# Editing an antibody Fv against an AbrB/MazE/SpoVT family protein

The target is an AbrB/MazE/SpoVT family DNA-binding domain-containing protein from the DPANN group, possibly a single domain of it. All structures and effects described here are computed, and none rests on a binding measurement.

Target sequence: MKMHCFNCNKDMEKIKDKFYGFEIDAWKCNGCKEVIYDEEDIQPILQYNKLKESKKSLTVTVGVLGKSKVFRIPKIAEEIYGINKGEKLKFDLKPNEISIKFNNKLYKH

Starting Fv, heavy and light variable domains: VH: QVQLVQSGAEVKKPGASVKVSCKASGYDSLKFRMHWVRQAPGQGLEWMGWISLRRGTTNYTQMFQGRVTMTRDTSISTAYMEVSRLRSDDTAVYYCARSGFIRKGSFVLAVWGKGTTVTVSS VL: QSALTQPPSASGSPGQSVTISCTGTSSDVGDLDSVSWYQQHPGKAPKLMIYEVSKRISGVPDRFSGSKSGNTASLTVSGLQAEDEADYYCSSSRNVETLVFGGGTKLTVL

A model of the two together, with the target as the first chain:
């Protein structure tokens, strides 16, 4: 995948960078050293920040499917974390809290 | 070389619609938003909004709410901007422009099309 | 009405310096380095000249400089030349979602 610098039109090299604490791929110009992000790779991070700054809690209702308790993942959480059918999630149990962790591919499609 | 090629000039009557195209070449169009900016005769630049070619999502300025629709065809790397219920004050040059996202949460309009003149007259 | 205020016109003689201001709010100008400057010659599309307040696009002469103080960004054109006669717009993109332009400044070289 070929990326050209918007400033000096030279080839860019792929690097690892952080954006609001999230590790992402970025592109660095070999000439002017400018760094740009793929705008679609940062979109979930921007949605996360908007939700966090709104201080609005997401609420889900526990339902039943057969003999199992279930809840629906909120649509906005699916979009932020790129959650798809068949993904395996890691449950980390704590007092009065369940932490759900993704398999390290938040922005991968 | 990065290039944005826009469709040709349009003459429309009030109440009609116009659809302007912008074909991207020389870069991966799925990695950048396409913006639309208009300029009425003798007036300044007016940002209209953007479309993500990858996701098809849009963000419009409030002034154009309900009258502007942006779409895309990823198979030909083309963005479209349509204005409905045209009025005479929609007469303008309409530019497409590709963003150049930069660190620190800002972006620029790095590459511009040559513009499409839309004239609305009765 | 633009959220960024520019003088409608500016002028100078060849070889002189001219400064164009762009005043906005703290969220549009003061808090972040998100101001850019565009040059537009008659009949042509705008051209990005300066981004992040003061960074020149490659190929833009160093006689074009940008700066910021408080809620006002400035574009200074030194060593003014006839080809600098154009319209100049500032812009702000403070949240990667929206962009606003100033009203524009017509620069005349006398």
């Amino acid at each position: 995948m070929k990326m050209h610098c918007f400033n000096c039109n030279k080839d860019m090299e792929k690097i690892k960078d952080k954006f609001y604490g999230f590790e992402i791929d970025a592109w660095k110009c070999n000439g002017c050293k400018e760094v740009i992000y793929d705008e679609e790779d940062i979109q979930p991070i921007l949605q996360y920040n908007k939700l966090k700054e709104s201080k609005k809690s997401l609420t889900v209702t526990v339902g039943v499917l057969g003999k199992s308790k279930v809840f629906r993942i909120p649509k906005i959480a699916e979009e932020i974390y790129g959650i798809n059918k068949g993904e395996k999630l890691k449950f980390d149990l704590k007092p009065n809290e369940i932490s759900i962790k993704f398999n390290n591919k938040l922005y991968k499609h | 070389q990065v290039q944005l090629v826009q469709s040709g000039a349009e003459v429309k009557k009030p109440g009609a619609s116009v659809k302007v195209s912008c074909k991207a070449s020389g870069y991966d169009s799925l990695k950048f938003r396409m913006h639309w900016v208009r300029q009425a005769p003798g007036q300044g630049l007016e940002w209209m909004g953007w479309i993500s070619l990858r996701r098809g999502t849009t963000n419009y300025t409030q002034m154009f709410q309900g009258r502007v629709t942006m779409t895309r065809d990823t198979s030909i790397s083309t963005a479209y901007m349509e204005v409905s219920r045209l009025r005479s004050d929609d007469t303008a040059v309409y530019y497409c422009a590709r963003s150049g996202f930069i660190r620190k949460g800002s972006f620029v309009l790095a590459v511009w099309g040559k513009g499409t003149t839309v004239t609305v007259s009765s | 009405q633009s959220a960024l205020t520019q003088p409608p016109s500016a002028s100078g003689s060849p070889g002189q310096s001219v400064t164009i201001s762009c005043t906005g709010t703290s969220s549009d100008v003061g808090d972040l380095d998100s101001v850019s400057w565009y040059q537009q010659h008659p009949g042509k599309a705008p051209k990005l000249m300066i981004y992040e307040v003061s960074k020149r696009i490659s190929g833009v002469p160093d006689r074009f400089s940008g700066s910021k103080s408080g809620n006002t960004a400035s574009l200074t054109v030194s060593g003014l030349q006839a080809e600098d006669e154009a319209d100049y717009y500032c812009s702000s993109s403070r949240n990667v979602e929206t962009l606003v332009f100033g009203g524009g400044t017509k620069l005349t070289v006398l």

Numbering runs sequentially along each chain, and binder residues are marked heavy or light.

The starting design spans two neighbouring surfaces. Heavy Lys31, Arg54 and Arg55 form salt bridges in the target's acidic stretch from Asp38 to Asp41, while heavy Phe101 lies against target Tyr37 and Ile42 nearby. A target loop presents Phe6 to heavy CDR-H3 and to light Tyr51 and Ile57. Light CDR-L3 reaches Leu46 and Lys50 on the target's helix.

## Heavy p.Leu30Ile and p.Phe101Trp

In CDR-H1, heavy Leu30 only grazes target Glu40. In CDR-H3, heavy Phe101 rests against target Phe19, Tyr37, Glu39 and Ile42. With both replaced, predicted binding is essentially unchanged, and the edits are dropped.

Heavy Ile30 remains peripheral. The tryptophan hydrogen-bonds to target Glu39, keeps Ile42 and reaches Leu46, but gives up Phe19 and Tyr37. These exchanges may cancel, although the two edits cannot be judged separately.

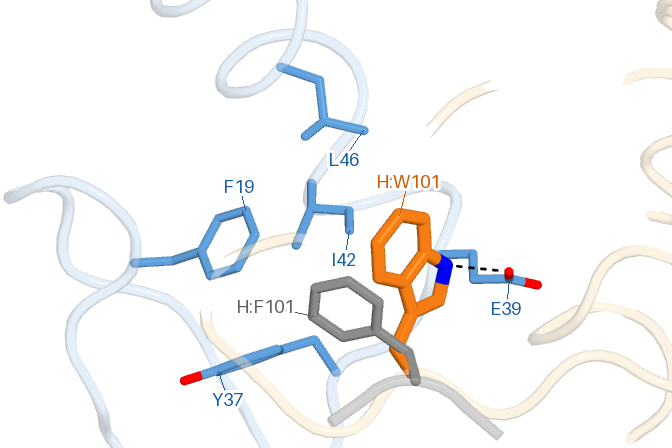
Heavy p.Phe101Trp, with the old side chain in gray, the new in orange, and target Phe19, Tyr37, Glu39, Ile42 and Leu46 in blue. The close-ups each come from a single predicted structure, whose polar contacts are dashed; a bond that most other predictions lack is treated as absent in the text.

## Light p.Glu97Tyr

Light Glu97, in CDR-L3, forms a salt bridge with target Lys50. Tyrosine here is predicted to be tolerated, without an advantage, and is not kept. It lies against target Gln43 and hydrogen-bonds to it, so one polar contact on the helix seems to substitute for another.

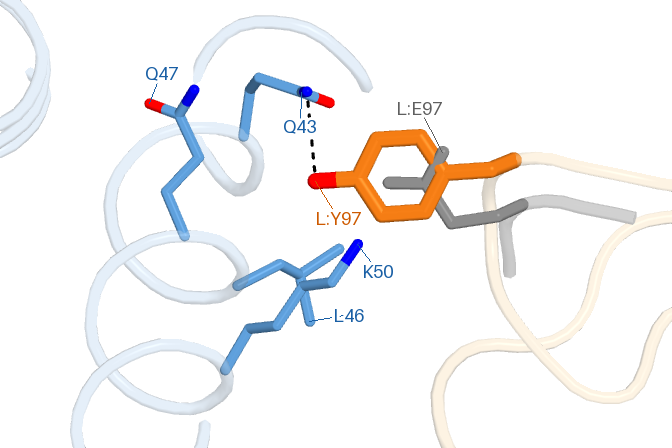
Light p.Glu97Tyr beside target Gln43, Leu46, Gln47 and Lys50.

## Heavy p.Phe107Leu

Heavy Phe107, in CDR-H3, makes only glancing contact with target Glu39. The leucine design is predicted to bind about as well, so phenylalanine stays. Leucine is equally marginal, suggesting that the ring adds little to the interface. Elsewhere, heavy Arg33 gains a salt bridge to target Glu40 as light Glu97 loses its own.

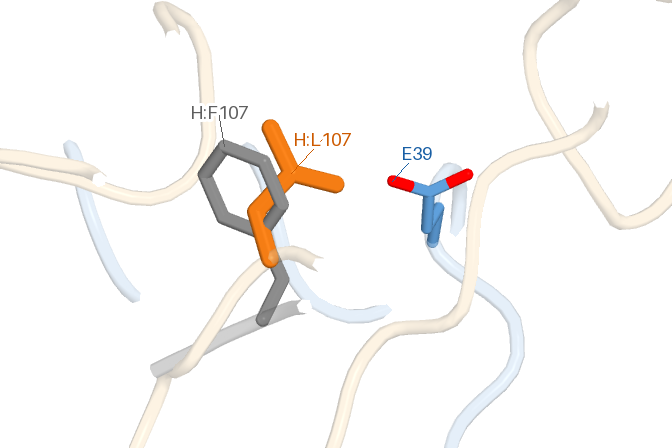
Heavy p.Phe107Leu near target Glu39.

## Heavy p.Phe101Met

This edit puts a flexible side chain in place of the ring that touches target Phe19, Tyr37, Glu39 and Ile42. Predicted binding shows no real change, and the edit is set aside. Methionine retains all those partners but Phe19, so in this setting a nonaromatic hydrophobic group appears adequate.

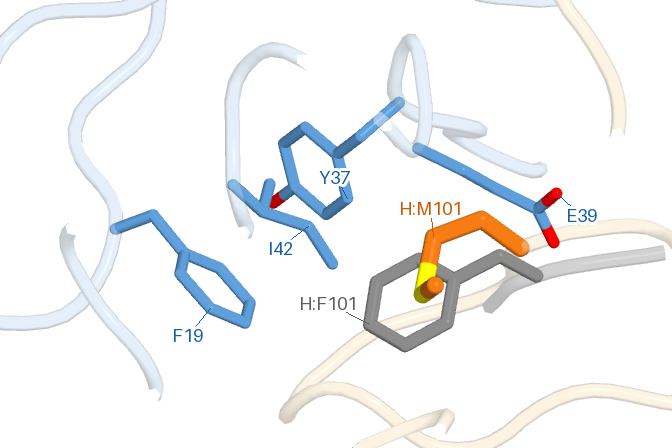
Heavy p.Phe101Met among target Phe19, Tyr37, Glu39 and Ile42.

## Heavy p.Arg55Tyr

Heavy Arg55, in CDR-H2, lies along target Glu40 and pairs with its charge. The tyrosine design is level by the score and is not adopted. Its ring meets target Glu39, Gln43 and Tyr107, and it hydrogen-bonds to the Glu40 backbone. That broader contact may offset the lost salt bridge, and a further one lost between heavy Arg54 and target Asp38.

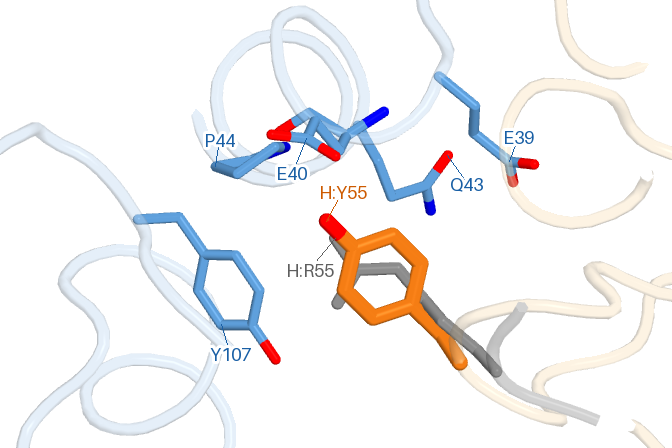
Heavy p.Arg55Tyr with target Glu39, Glu40, Gln43, Pro44 and Tyr107.

## Heavy p.Gly26Gln

Heavy Gly26, in CDR-H1, has no lasting contact with the target. Adding a glutamine side chain leaves predicted binding about where it was, and glycine is retained. The amide hydrogen-bonds to target His4, and neighbouring residues reach Met1 and Met3. Losses elsewhere, including the salt bridge from heavy Arg103 to target Asp17, may balance these gains.

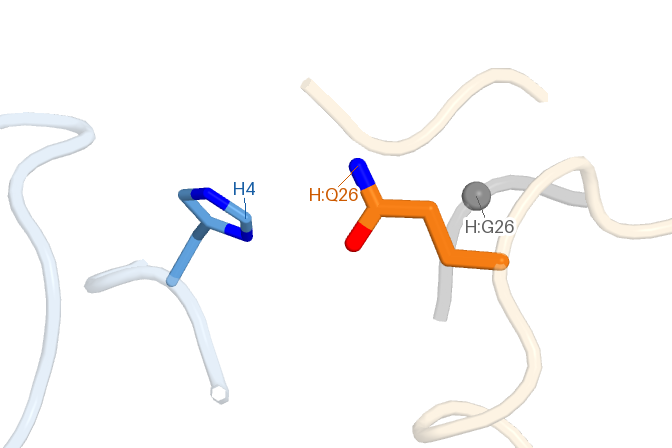
Heavy p.Gly26Gln near target His4.

## Heavy p.Phe32His

Heavy Phe32, also in CDR-H1, leans on target Met3. Histidine is predicted to be neutral in effect, so the starting design remains the best design so far. The smaller, more polar ring touches the same methionine, and apparently either flat surface serves.

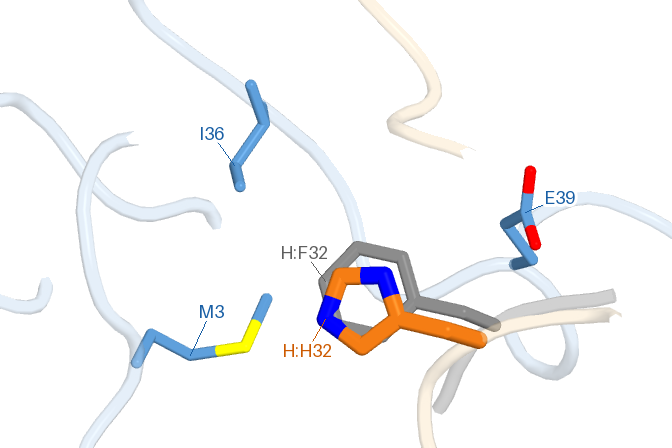
Heavy p.Phe32His with target Met3, Ile36 and Glu39.

## Heavy p.Arg98Glu and light p.Ile57Arg

Heavy Arg98, at the base of CDR-H3, just brushes target Phe6. Light Ile57, in CDR-L2, sits against target Phe6 and Asn7. Together the edits are predicted to be advantageous, and this becomes the best design so far.

Light Arg57 hydrogen-bonds to the backbone of target Phe6 and still touches Asn7, while heavy Glu98 has no stable partner on the target in this model. Heavy Val2, heavy Asp28 and light Leu48 gain contacts with target His4, Met1 and Phe6, respectively. A closer fit around the target's N-terminal loop may explain the gain, but neither edit can claim it alone.

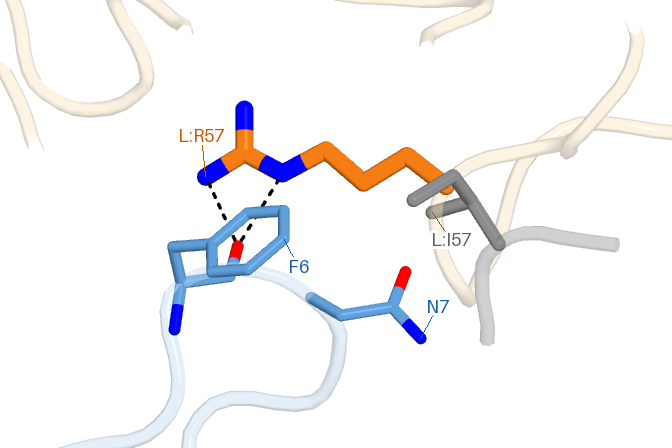
Light p.Ile57Arg beside target Phe6 and Asn7.

## Heavy p.Lys31Asn

In the best design so far, heavy Lys31 of CDR-H1 lies against target Asp38. Predicted binding is reduced with asparagine, and lysine stays. The shorter residue touches target Met3 instead, and heavy Phe101 loses contact with target Glu39. A long, positive side chain probably suits the edge of this acidic patch better than a neutral amide.

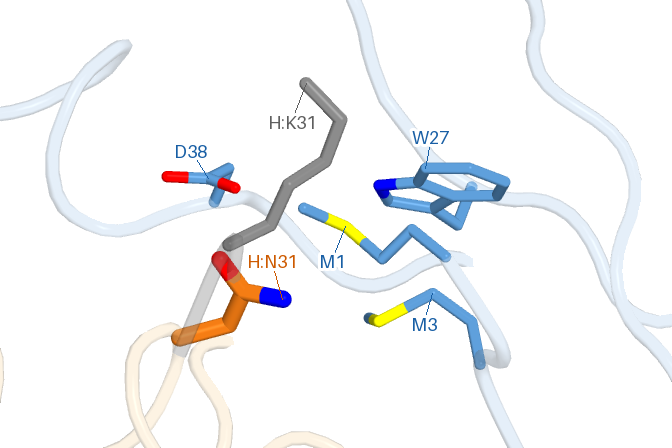
Heavy p.Lys31Asn with target Met1, Met3, Trp27 and Asp38.

## Heavy p.Gly100Asn

Heavy Gly100, in CDR-H3, scarcely reaches target Glu39. The asparagine design is expected to be a stronger binder and is carried forward.

The new side chain rests on target Phe6. Heavy Lys31 also gains a backbone-to-backbone hydrogen bond with target Glu39, and heavy Arg54 a salt bridge with Glu40, while heavy Arg55 shifts its packing from Glu40 to Gln43. Asparagine may fill space beside the target's ring and, being less flexible than glycine, help settle the loop.

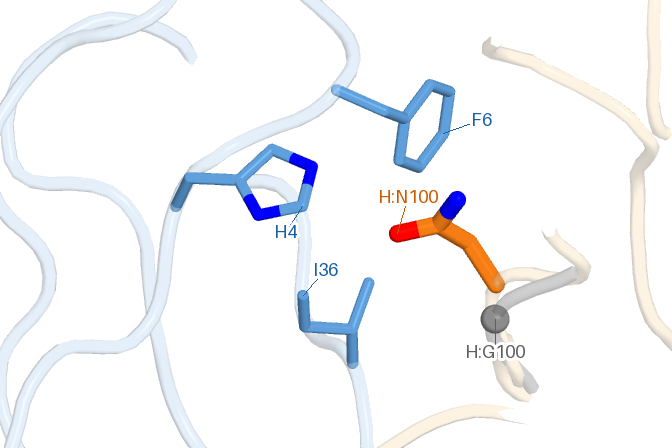
Heavy p.Gly100Asn with target His4, Phe6 and Ile36.

## Heavy p.Ser52Ala and p.Phe101Tyr

Heavy Ser52, in CDR-H2, now hydrogen-bonds to target Glu39. Heavy Phe101 touches target Tyr37, Glu39 and Ile42, and its backbone hydrogen-bonds to that of Tyr37. Removing a hydroxyl at the first position and adding one at the second gives a design that is inferior by the score, and it is discarded.

Alanine still touches target Glu39 but cannot bond to it through its side chain. Tyrosine loses the phenylalanine's contacts and merely skims target Ile36. Either loss could account for the result.

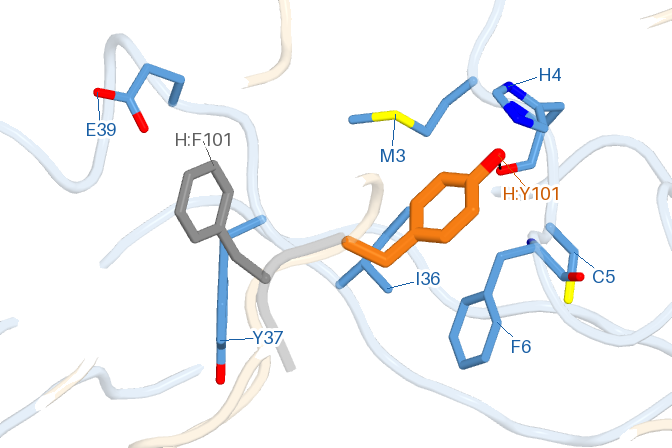
Heavy p.Phe101Tyr with target Phe6, Ile36, Tyr37 and Glu39.

## Heavy p.Glu98Leu

Heavy Glu98 has acquired a hydrogen bond to target His4 in the best design so far. Leucine is predicted to be damaging, so glutamate is kept. The leucine finds no steady partner on the target, heavy Val2 also leaves His4, and heavy Arg54 loses its salt bridge to target Asp38. A hydrogen-bond acceptor here plausibly helps hold the histidine, which a hydrocarbon side chain cannot do.

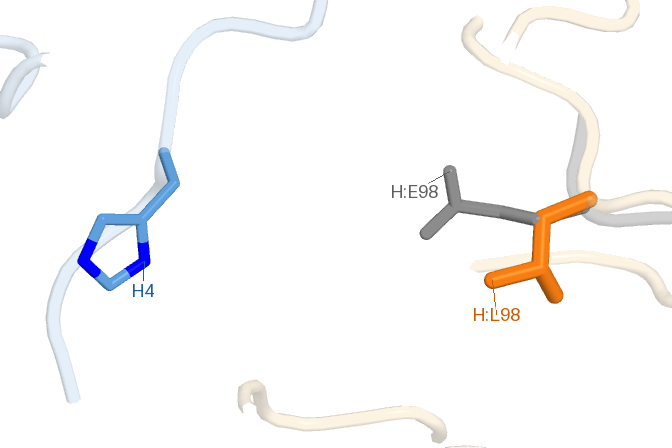
Heavy p.Glu98Leu near target His4.

## Heavy p.Phe101Met in the edited background

Methionine again replaces heavy Phe101, which now combines contacts to target Tyr37, Glu39 and Ile42 with the backbone bond to Tyr37. This design is predicted to bind worse and is not retained.

Methionine preserves all of these contacts, so they do not explain the decline. The losses lie elsewhere, between heavy Ser52 and target Glu39, heavy Arg54 and target Glu40, and light Tyr51 and target Asn7. The rigid ring may support the surrounding fit in a way that mattered less in the starting design.

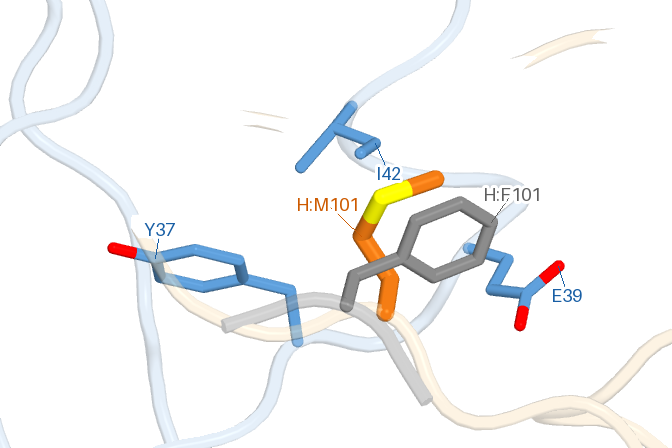
Heavy p.Phe101Met with target Tyr37, Glu39 and Ile42.

## Light p.Val96Asp

Light Val96, in CDR-L3, sits against Leu46 of the target's helix. With aspartate, predicted binding is improved, making this the best design so far.

The aspartate only just reaches target Lys50 and forms no salt bridge. However, heavy Phe101 now touches target Leu46, while light Asn95 meets Asn49 and heavy Lys104 makes a backbone hydrogen bond to it. Heavy Arg33 loses its bond to target Gln43, and heavy Arg103 leaves Asp17 and Val35. The benefit may come from a resettling against the helix, perhaps helped by negative charge near Lys50.

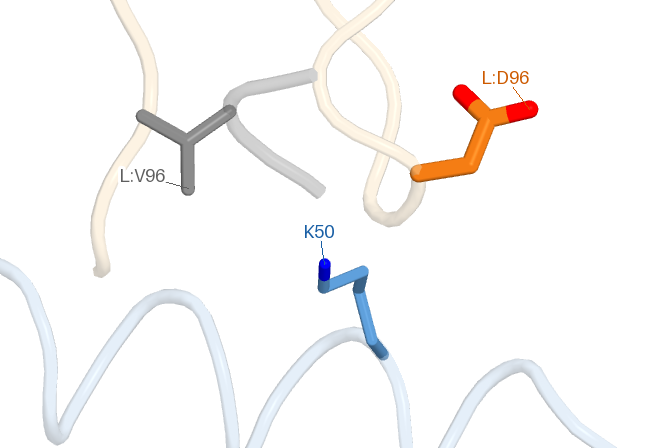
Light p.Val96Asp near target Lys50.

## Heavy p.Ile102Asn

Heavy Ile102 is one of the CDR-H3 residues enclosing target Phe6. Asparagine is predicted to be tolerated but brings no gain, and isoleucine stays. The amide has only faint contact with target Val35, Tyr37 and Ile42, and heavy Val108 also leaves Phe6. New bonds from heavy Arg103 to target Asp17 and the Lys18 backbone may compensate.

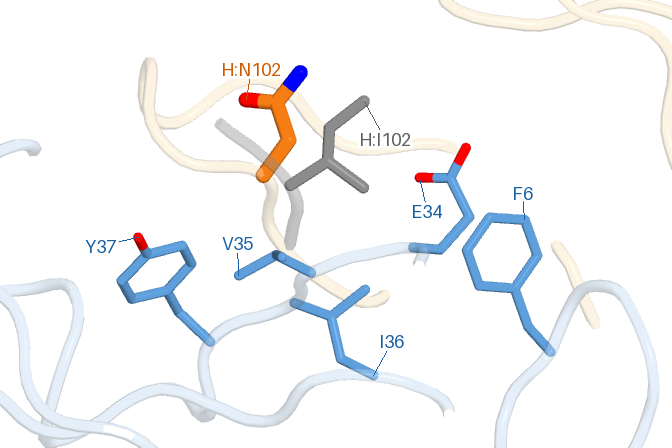
Heavy p.Ile102Asn with target Phe6, Glu34, Val35, Ile36 and Tyr37.

## Heavy p.Asp28Leu

Heavy Asp28, in CDR-H1, touches target Met1. Predicted binding is much the same with leucine, and the edit is not taken up. Although hydrophobic, the leucine makes no persistent contact with the methionine or any other target residue. This contact at the target's chain end probably contributes little.

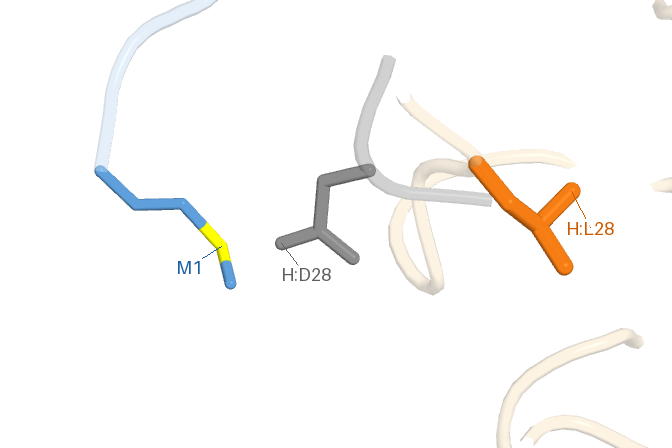
Heavy p.Asp28Leu near target Met1.

## The resulting design

The best design overall carries heavy p.Arg98Glu and p.Gly100Asn with light p.Ile57Arg and p.Val96Asp. It is far superior to the start by the score, although its modelled interface is only moderately confident.

Final sequence: VH: QVQLVQSGAEVKKPGASVKVSCKASGYDSLKFRMHWVRQAPGQGLEWMGWISLRRGTTNYTQMFQGRVTMTRDTSISTAYMEVSRLRSDDTAVYYCAESNFIRKGSFVLAVWGKGTTVTVSS VL: QSALTQPPSASGSPGQSVTISCTGTSSDVGDLDSVSWYQQHPGKAPKLMIYEVSKRRSGVPDRFSGSKSGNTASLTVSGLQAEDEADYYCSSSRNDETLVFGGGTKLTVL

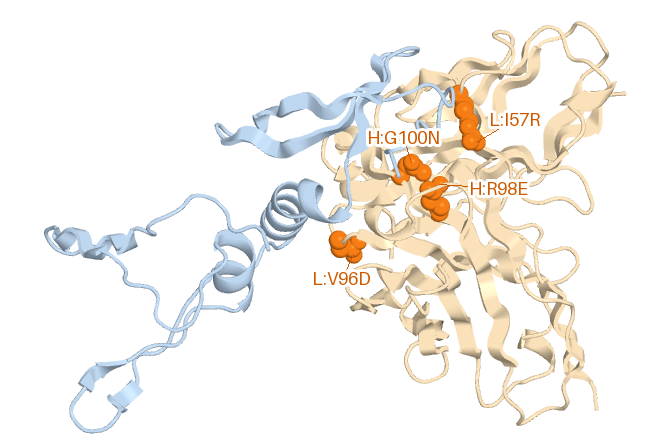
The whole final complex, with the target pale blue, the binder pale orange and the side chains that differ from the start as orange spheres.

## What the predictions favor

At the target's N-terminal loop, the predictions favor enclosing Phe6 and offering polar partners around it. Heavy Asn100, Ile102, Val108 and Ala110 surround it, together with light Leu48 and Tyr51. Heavy Glu98 hydrogen-bonds to target His4 and light Arg57 to the Phe6 backbone, though their advantage over the starting residues is seen only as a pair.

At target Asp38, Glu39 and Glu40, the models favor positive side chains and hydrogen-bond donors: heavy Lys31, Arg33, Ser52, Arg54 and Arg55, with tyrosine tolerated for the last. Heavy position 101 is best left as phenylalanine, spanning target Tyr37, Ile42 and Leu46. Near target Lys50, aspartate is preferred to valine at light position 96.

The edits to avoid, on these predictions, are asparagine at heavy 31, leucine at heavy 98, alanine at heavy 52 combined with tyrosine at heavy 101, and methionine at heavy 101 in the edited background. The edits tried at the margins, at heavy 26, 28 and 107, bring no predicted gain.